Nanobody variants against the phosphorelay protein LuxU

The target is the Vibrio phosphorelay protein LuxU, with the sequence: MELINKNKIAHLAQEIGEENVPILLDIFLSELSAYTQKLADQNLPDKIEYLKDISHALKSSAASFGADKLCAKAVDIDSKGKANCIFDEAEEVAAMRALIEETHRCYCHLMD

The starting nanobody, numbered sequentially along its chain, is: EVQLVESGGGLVQAGGSLRLSCVASGIIDMSDWMAWYRQPPGNERDWVATISFARTVYADSVKGRFTVSRDNAKNTLYLQMNSLEPEDTATYYCWDFAGRIWGQGTLVTVSS

Structure prediction before any mutation:
Amino acid sequence: MELINKNKIAHLAQEIGEENVPILLDIFLSELSAYTQKLADQNLPDKIEYLKDISHALKSSAASFGADKLCAKAVDIDSKGKANCIFDEAEEVAAMRALIEETHRCYCHLMD
Amino acid sequence: EVQLVESGGGLVQAGGSLRLSCVASGIIDMSDWMAWYRQPPGNERDWVATISFARTVYADSVKGRFTVSRDNAKNTLYLQMNSLEPEDTATYYCWDFAGRIWGQGTLVTVSS
């Protein structure tokens, strides 16, 4: 399972036009940064609920941009949330933060 | 089966306003990433705006004049277009990242 699948980025380009992909990718990267900032925020009252919310959103966006590892993690969390599974908050938040940060760095290097 | 249906297009004089709707049907959750695009006559589709989990972003050409909103209970995405200009003449499409589909489009014609 790849961190970034370039074939999916190429497929997105065919669907929406090559010139539009950098615009959407920039929005996606900004979204990822916002997620990690919120997950690190000690004042966030319900980190598990936020984690479920962003995981639901990430299923489609991560898939479209080829972030396959992030997509798989988001699908896992969203499925567990819908099944009312009990989460180890510290473990799940740390794992998602690390994966988002790694994914973000990889896209930044790819765009260089 | 996922379908998107745009409506609200029509003929309007420069300076006028229109509100477009995009209704999603099927298993799509409208809380995900959605976008508006437009295709001027004889040109390629151009990005207009994206609404994501955390933010709404607009193309510079429509900033301050167009507003995206959504009603998740109705699975409907809206585009409020104010201060319309002849250059806004296009077929307007919505795009759903969850379903990876385009709607059929709604024509907006702005006369001088």

All structures and binding outcomes here are computational estimates, and none has been measured.

The first variant puts tyrosine in place of the binder's Ser52, a CDR2 residue that hydrogen-bonds to target Glu31. Predicted affinity falls, so the starting design remains the running best. The tyrosine reaches target Glu31, Tyr35 and Ala57, but the binder's Phe53 loses target Tyr35, Asp53 and Ile54. The larger side chain probably crowds out its neighbor.

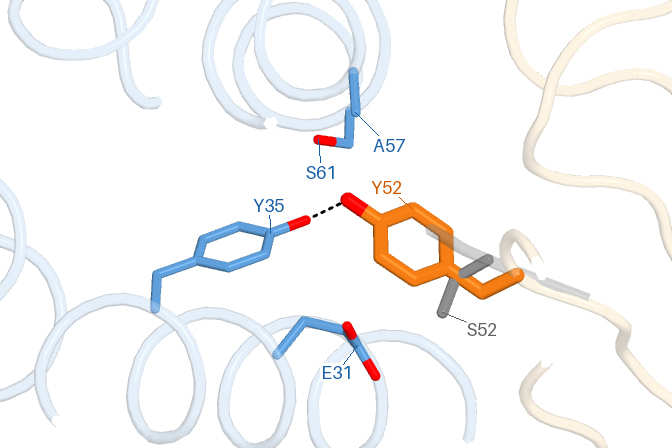
Tyrosine in place of Ser52 near target Glu31, Tyr35 and Ala57, with the old side chain gray, the new one orange and target residues blue. Here and below, any dashes link polar atoms that lie close in one sampled model; only those that persist from model to model count as bonds in the text.

In CDR3, leucine goes in place of Phe97, which rests against target Leu24 and Phe65. This is predicted to boost binding and becomes the running best. Leucine keeps target Phe65 and adds Ser61 and Ser64, while the binder's Trp95 takes over Leu24. A smaller hydrophobic residue may let the surfaces settle closer.

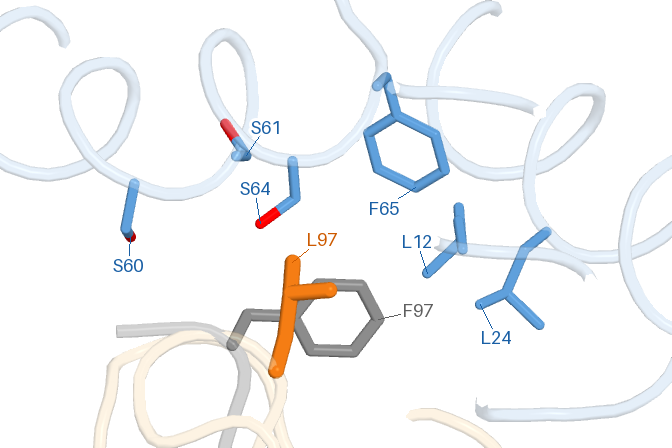
Leucine in place of Phe97, with target Leu24, Ser61, Ser64 and Phe65.

Tryptophan is tried in place of Ser52, the hydrogen-bond partner of target Glu31. The variant is far inferior by the score and is dropped. Tryptophan still bonds to Glu31 and touches target Ile27 and Tyr35, but the backbone of binder residues 53 and 54 lets go of Glu31. Bulk here seems to disturb the loop.

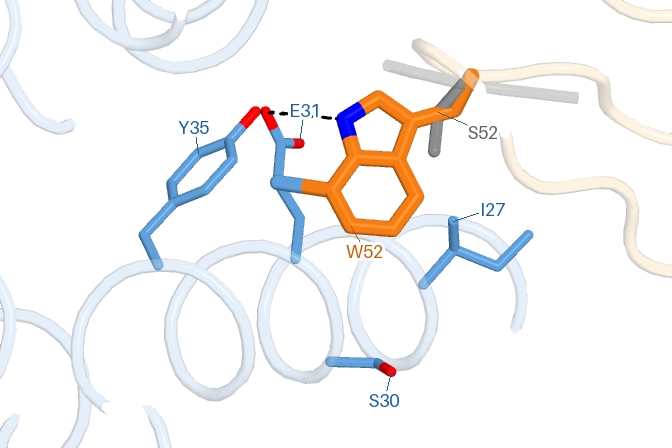
Tryptophan in place of Ser52, with target Ile27, Glu31 and Tyr35.

Next comes tyrosine in place of Arg100, a CDR3 residue salt-bridged to target Glu15. It outperforms the running best in silico and is carried forward. The ring lies against target His11, Leu12, Glu15 and Ser64 and hydrogen-bonds to the Ser64 backbone, while the binder's Trp102 gains a bond to Glu15. Broad packing is apparently worth more than the charge pair.

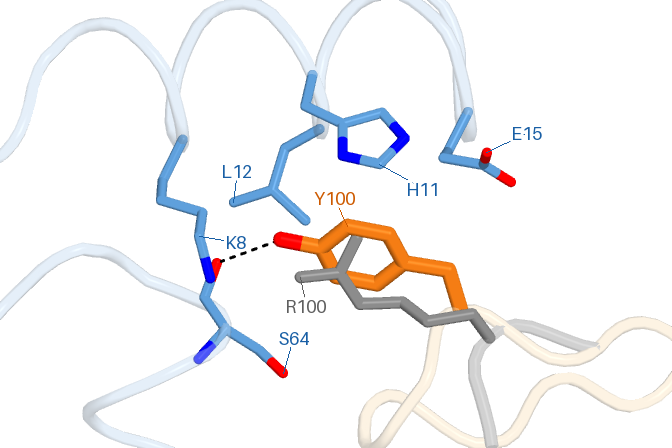
Tyrosine in place of Arg100, with target His11, Leu12, Glu15 and Ser64.

Two CDR2 changes come together: glutamate in place of Ser52 and tyrosine in place of Arg55. Both old residues bond to target Glu31, and the arginine also to Ser30. Predicted affinity falls sharply, and neither change is kept. Tyr55 retains target Ser30, but Glu52 brings a negative charge beside Glu31, and the loop's backbone bonds to it disappear. Repulsion is plausible, though the changes are not separated.

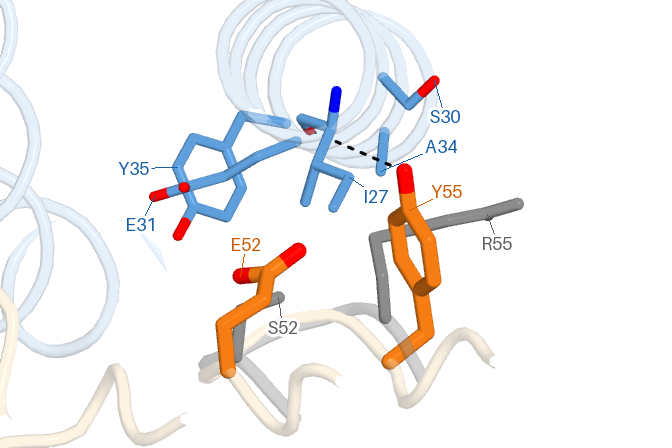
Glutamate in place of Ser52 and tyrosine in place of Arg55, with target Ile27, Ser30 and Glu31.

Another variant pairs arginine in place of Ser52 with valine in place of Phe53. Both original residues bond to target Glu31, and the phenylalanine sits against target Tyr35, Asp53, Ile54 and Ala57. The pair underperforms badly in silico and is set aside. Arg52 forms a salt bridge with Glu31, but Val53 makes no lasting contact. Bulk at 52, the missing ring or both could be responsible.

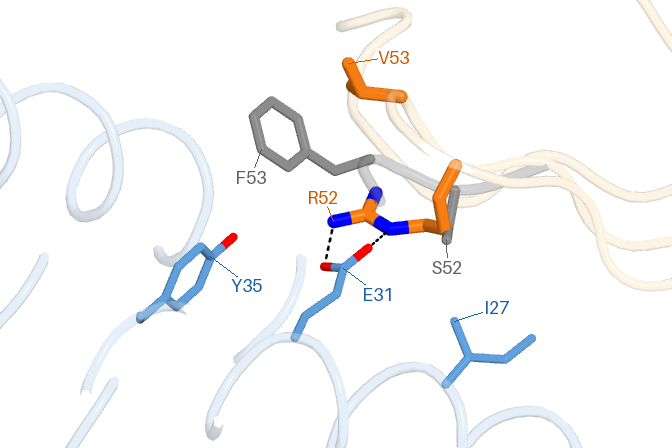
Arginine in place of Ser52 and valine in place of Phe53 near target Glu31 and Tyr35, with the old binder laid onto the new pose.

Proline goes in place of Thr50, a CDR2 residue touching target Ile27. It is predicted to diminish binding greatly, so threonine stays. Proline touches target Leu24 and Ile27, yet the binder's Trp33 loses Leu24 and Trp47 loses Ile27. Its constrained backbone may distort the strand and shift these neighbors.

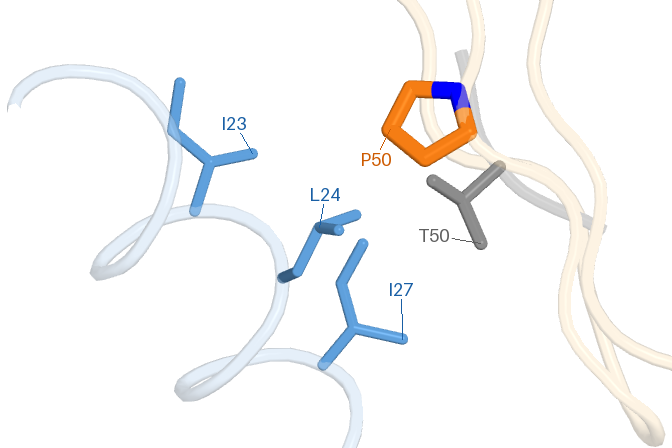
Proline in place of Thr50, with target Ile23, Leu24 and Ile27.

The next change is valine in place of Ala54, whose backbone bonds to target Glu31. Predicted affinity is about level, and alanine is retained. Valine preserves the bond and adds packing against target Glu31 and Tyr35, which suggests spare room but little to gain by filling it.

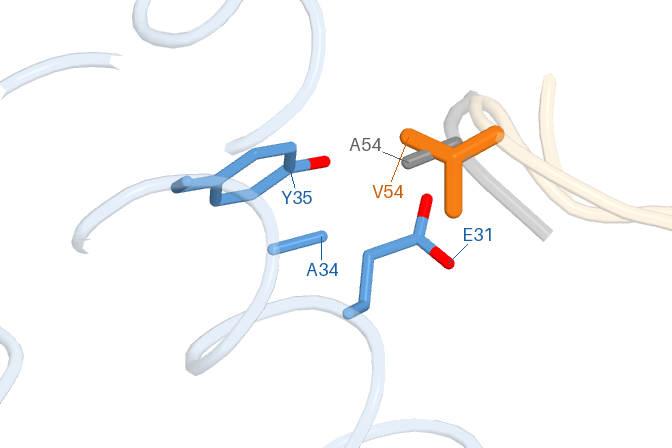
Valine in place of Ala54, with target Glu31, Ala34 and Tyr35.

Leucine in place of Arg55 is combined with lysine in place of Ala98. The arginine bonds to target Ser30 and Glu31, while the CDR3 alanine only grazes Ser60 and Ser64. This variant is superior by the score and becomes the running best. Leu55 lies against target Ser30 and Glu31, and Lys98 against Ser60. In CDR1, the binder's Asp29 gains a hydrogen bond to target His56 and its Ser31 meets target Ala57, although Leu97 and Tyr100 give up some contact. The wider CDR1 footprint may explain the gain, which cannot be assigned to either change alone.

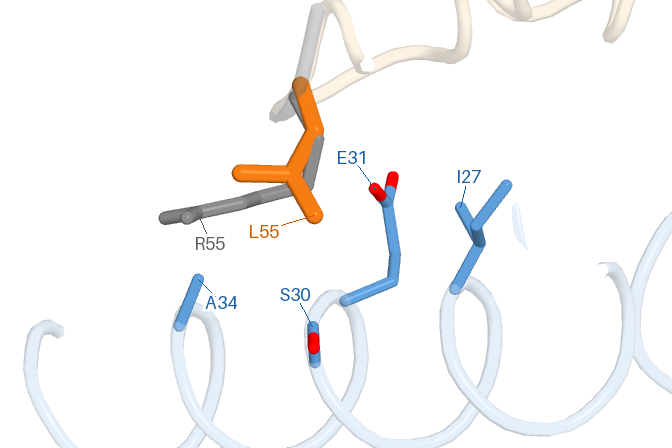
Leucine in place of Arg55, with target Ile27, Ser30 and Glu31.

Valine is then tried in place of Leu55, which covers target Ser30 and Glu31. Predicted affinity falls, and leucine stays. Valine merely brushes target Ile27 and Ser30, and binder residues 53 and 54 lose their backbone bonds to Glu31. It probably lacks leucine's reach and shape.

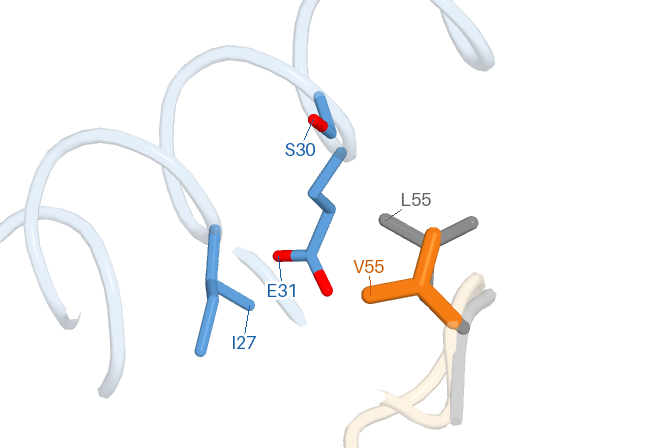
Valine in place of Leu55, with target Ile27, Ser30 and Glu31.

Glutamine goes in place of Phe53, the ring against target Tyr35, Asp53, Ile54 and Ala57. The variant is inferior by the score and is not kept. Glutamine holds the backbone bond to target Glu31 and adds a hydrogen bond to Tyr35, but loses Asp53 and Ile54. A flexible polar side chain likely fills this site less well than an aromatic ring.

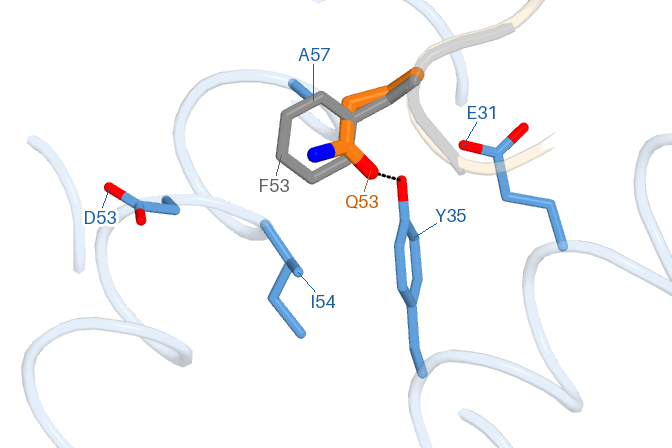
Glutamine in place of Phe53, with target Glu31, Tyr35, Asp53, Ile54 and Ala57.

In CDR1, leucine is put in place of Trp33, which spans target Leu24, Ile27, Phe28, Glu31, Ser61 and Phe65. The change is predicted to diminish binding and is discarded. Leucine reaches only Leu24 and Phe65, so this largely hydrophobic patch appears to need the breadth of the indole.

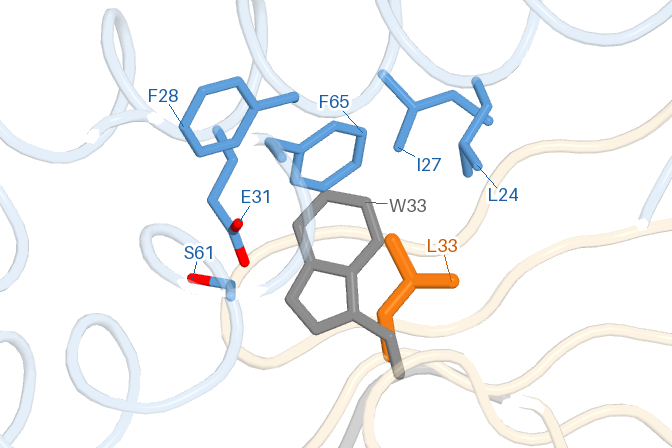
Leucine in place of Trp33, with target Leu24, Ile27, Phe28, Glu31, Ser61 and Phe65.

Tyrosine in place of Leu55 comes with threonine in place of Lys98, altering the residues that meet target Ser30 and Glu31, and Ser60, respectively. The pair underperforms in silico, leaving the running best unchanged. Tyr55 keeps leucine's partners and bonds to the Ser30 backbone, but Thr98 hardly meets the target. The binder's Asp29 and Ser31 also lose their contacts, which may be the cost, and either change could cause that.

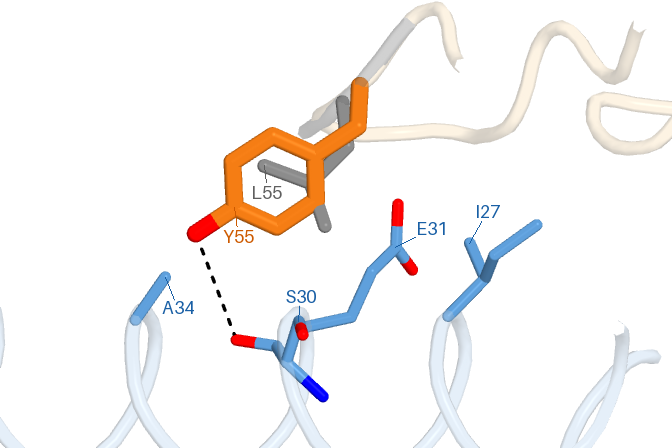
Tyrosine in place of Leu55, with target Ile27, Ser30 and Glu31.

Histidine goes in place of Ser52, bonded to target Glu31, along with methionine in place of Val57, which touches target Ile27. Predicted affinity falls steeply, and both are dropped. His52 bonds to target Glu31 and the Ala57 backbone, and Met57 adds target Ser30, but the binder's Ser31, Trp33 and Tyr37 each lose contact with a partner. This fits crowding at position 52, although methionine may contribute.

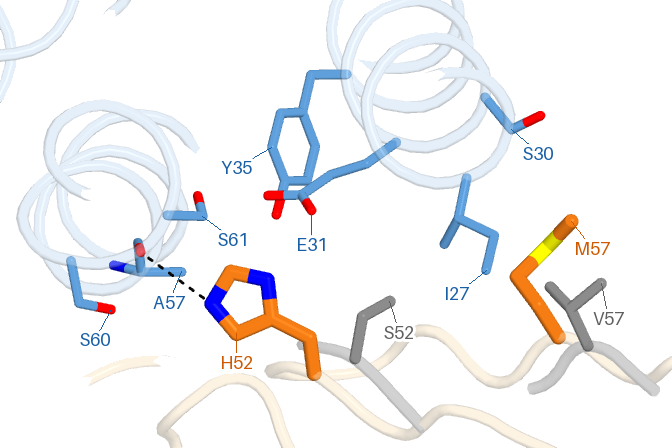
Histidine in place of Ser52 and methionine in place of Val57, with target Ile27, Ser30, Glu31 and Ala57.

Valine in place of Asp29 is paired with isoleucine in place of Leu55. The aspartate bonds to target His56, and the leucine rests on target Ser30 and Glu31. The result is inferior by the score and is not carried forward. Ile55 keeps those partners and adds target Ile27, while Val29 finds no stable partner. The lost hydrogen bond is a likely cost, but isoleucine's effect is not isolated.

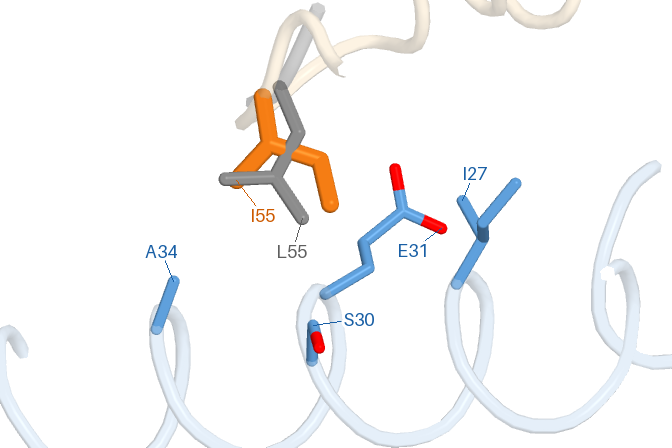
Isoleucine in place of Leu55, with target Ile27, Ser30 and Glu31.

Glycine is tried in place of Ala54, which holds target Glu31 through its backbone. It is predicted to diminish binding severely, so alanine remains. The backbone bond survives, while the binder's Asp29 and Ser31 lose target His56 and Ala57. The local contacts do not explain so large a drop, though glycine may make the loop too flexible.

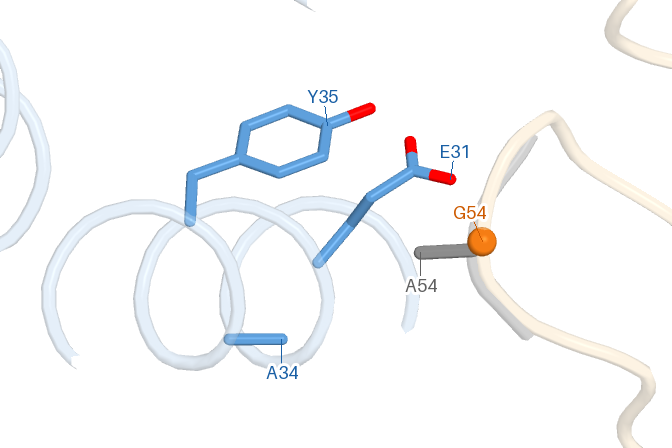
Glycine in place of Ala54, with target Glu31, Ala34 and Tyr35.

Lysine goes in place of Leu55, against target Ser30 and Glu31. It underperforms by a wide margin in silico and is rejected. Lysine bonds to Ser30 but loses Glu31, forming no salt bridge. The binder's Asp29 and Ser31 lose their contacts, as does the bond from Trp102 to target Glu15. This spot seems to favor well-fitted packing over a complementary charge.

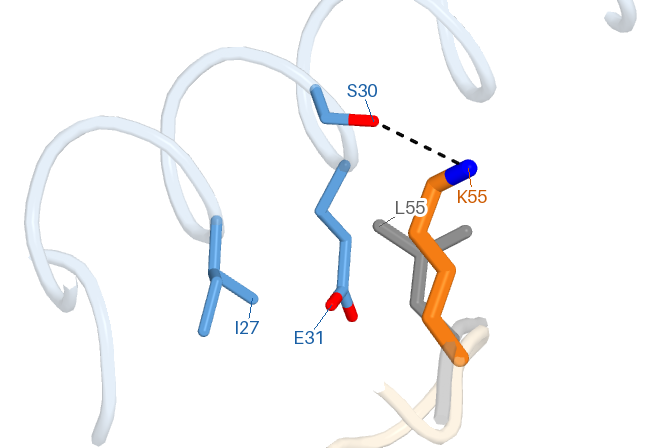
Lysine in place of Leu55, with target Ile27, Ser30 and Glu31.

Tyrosine is put in place of Phe53, which touches target Tyr35, Asp53, Ile54 and Ala57. The two are about equal by the score, and phenylalanine stays. Tyrosine keeps Tyr35, Ala57 and the backbone bond to target Glu31. It loses Asp53 and Ile54, as glutamine does, so the ring itself probably matters more than those contacts.

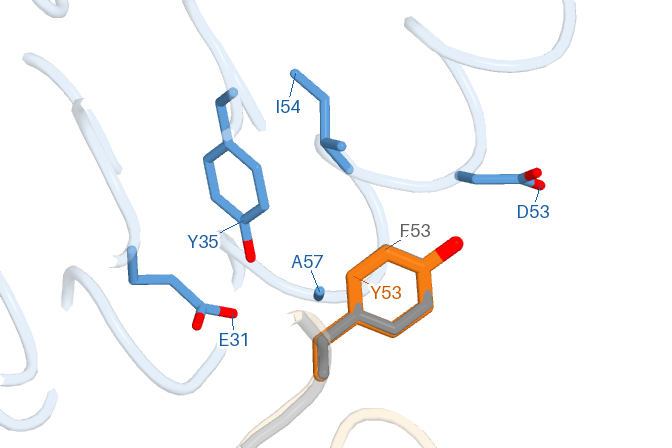
Tyrosine in place of Phe53, with target Glu31, Tyr35, Asp53, Ile54 and Ala57.

The overall best carries Leu55, Leu97, Lys98 and Tyr100. It is far superior to the start by the score, with a confidently predicted interface, and its sequence is: EVQLVESGGGLVQAGGSLRLSCVASGIIDMSDWMAWYRQPPGNERDWVATISFALTVYADSVKGRFTVSRDNAKNTLYLQMNSLEPEDTATYYCWDLKGYIWGQGTLVTVSS

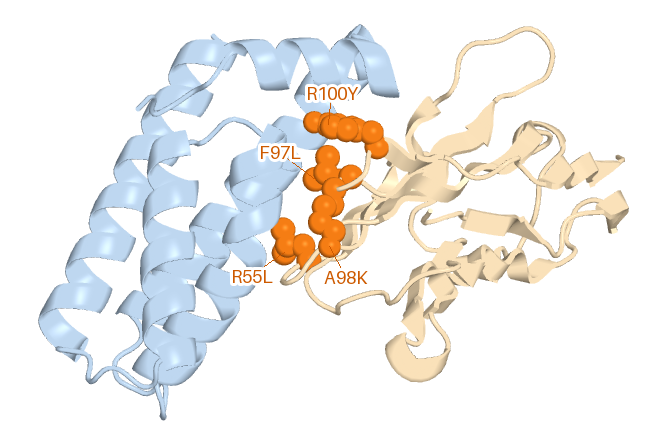
The final complex, with the target pale blue, the binder pale orange and side chains that differ from the start as orange spheres.

Against this target, the predictions favor broad hydrophobic coverage of a helical surface. The binder's Trp33 should stay large over target Leu24, Ile27, Phe28 and Phe65, with leucine at 97 beside Phe65 and tyrosine at 100 against His11, Leu12 and Glu15. The binder's Tyr37, Trp47, Trp95 and Trp102 extend this surface, though none is varied here.

Around target Glu31, the predictions favor a precisely shaped CDR2: a small serine at 52, phenylalanine or tyrosine at 53, alanine or valine at 54, and leucine at 55. Lys98 and the bond from Asp29 to target His56 belong to the best design, but neither is tested alone. The changes to avoid are larger residues at 52, proline at 50, glycine at 54, valine or lysine at 55, and loss of the ring at 33 or 53. A new hydrogen bond or salt bridge is not enough to raise predicted affinity when it comes at the expense of the surrounding fit.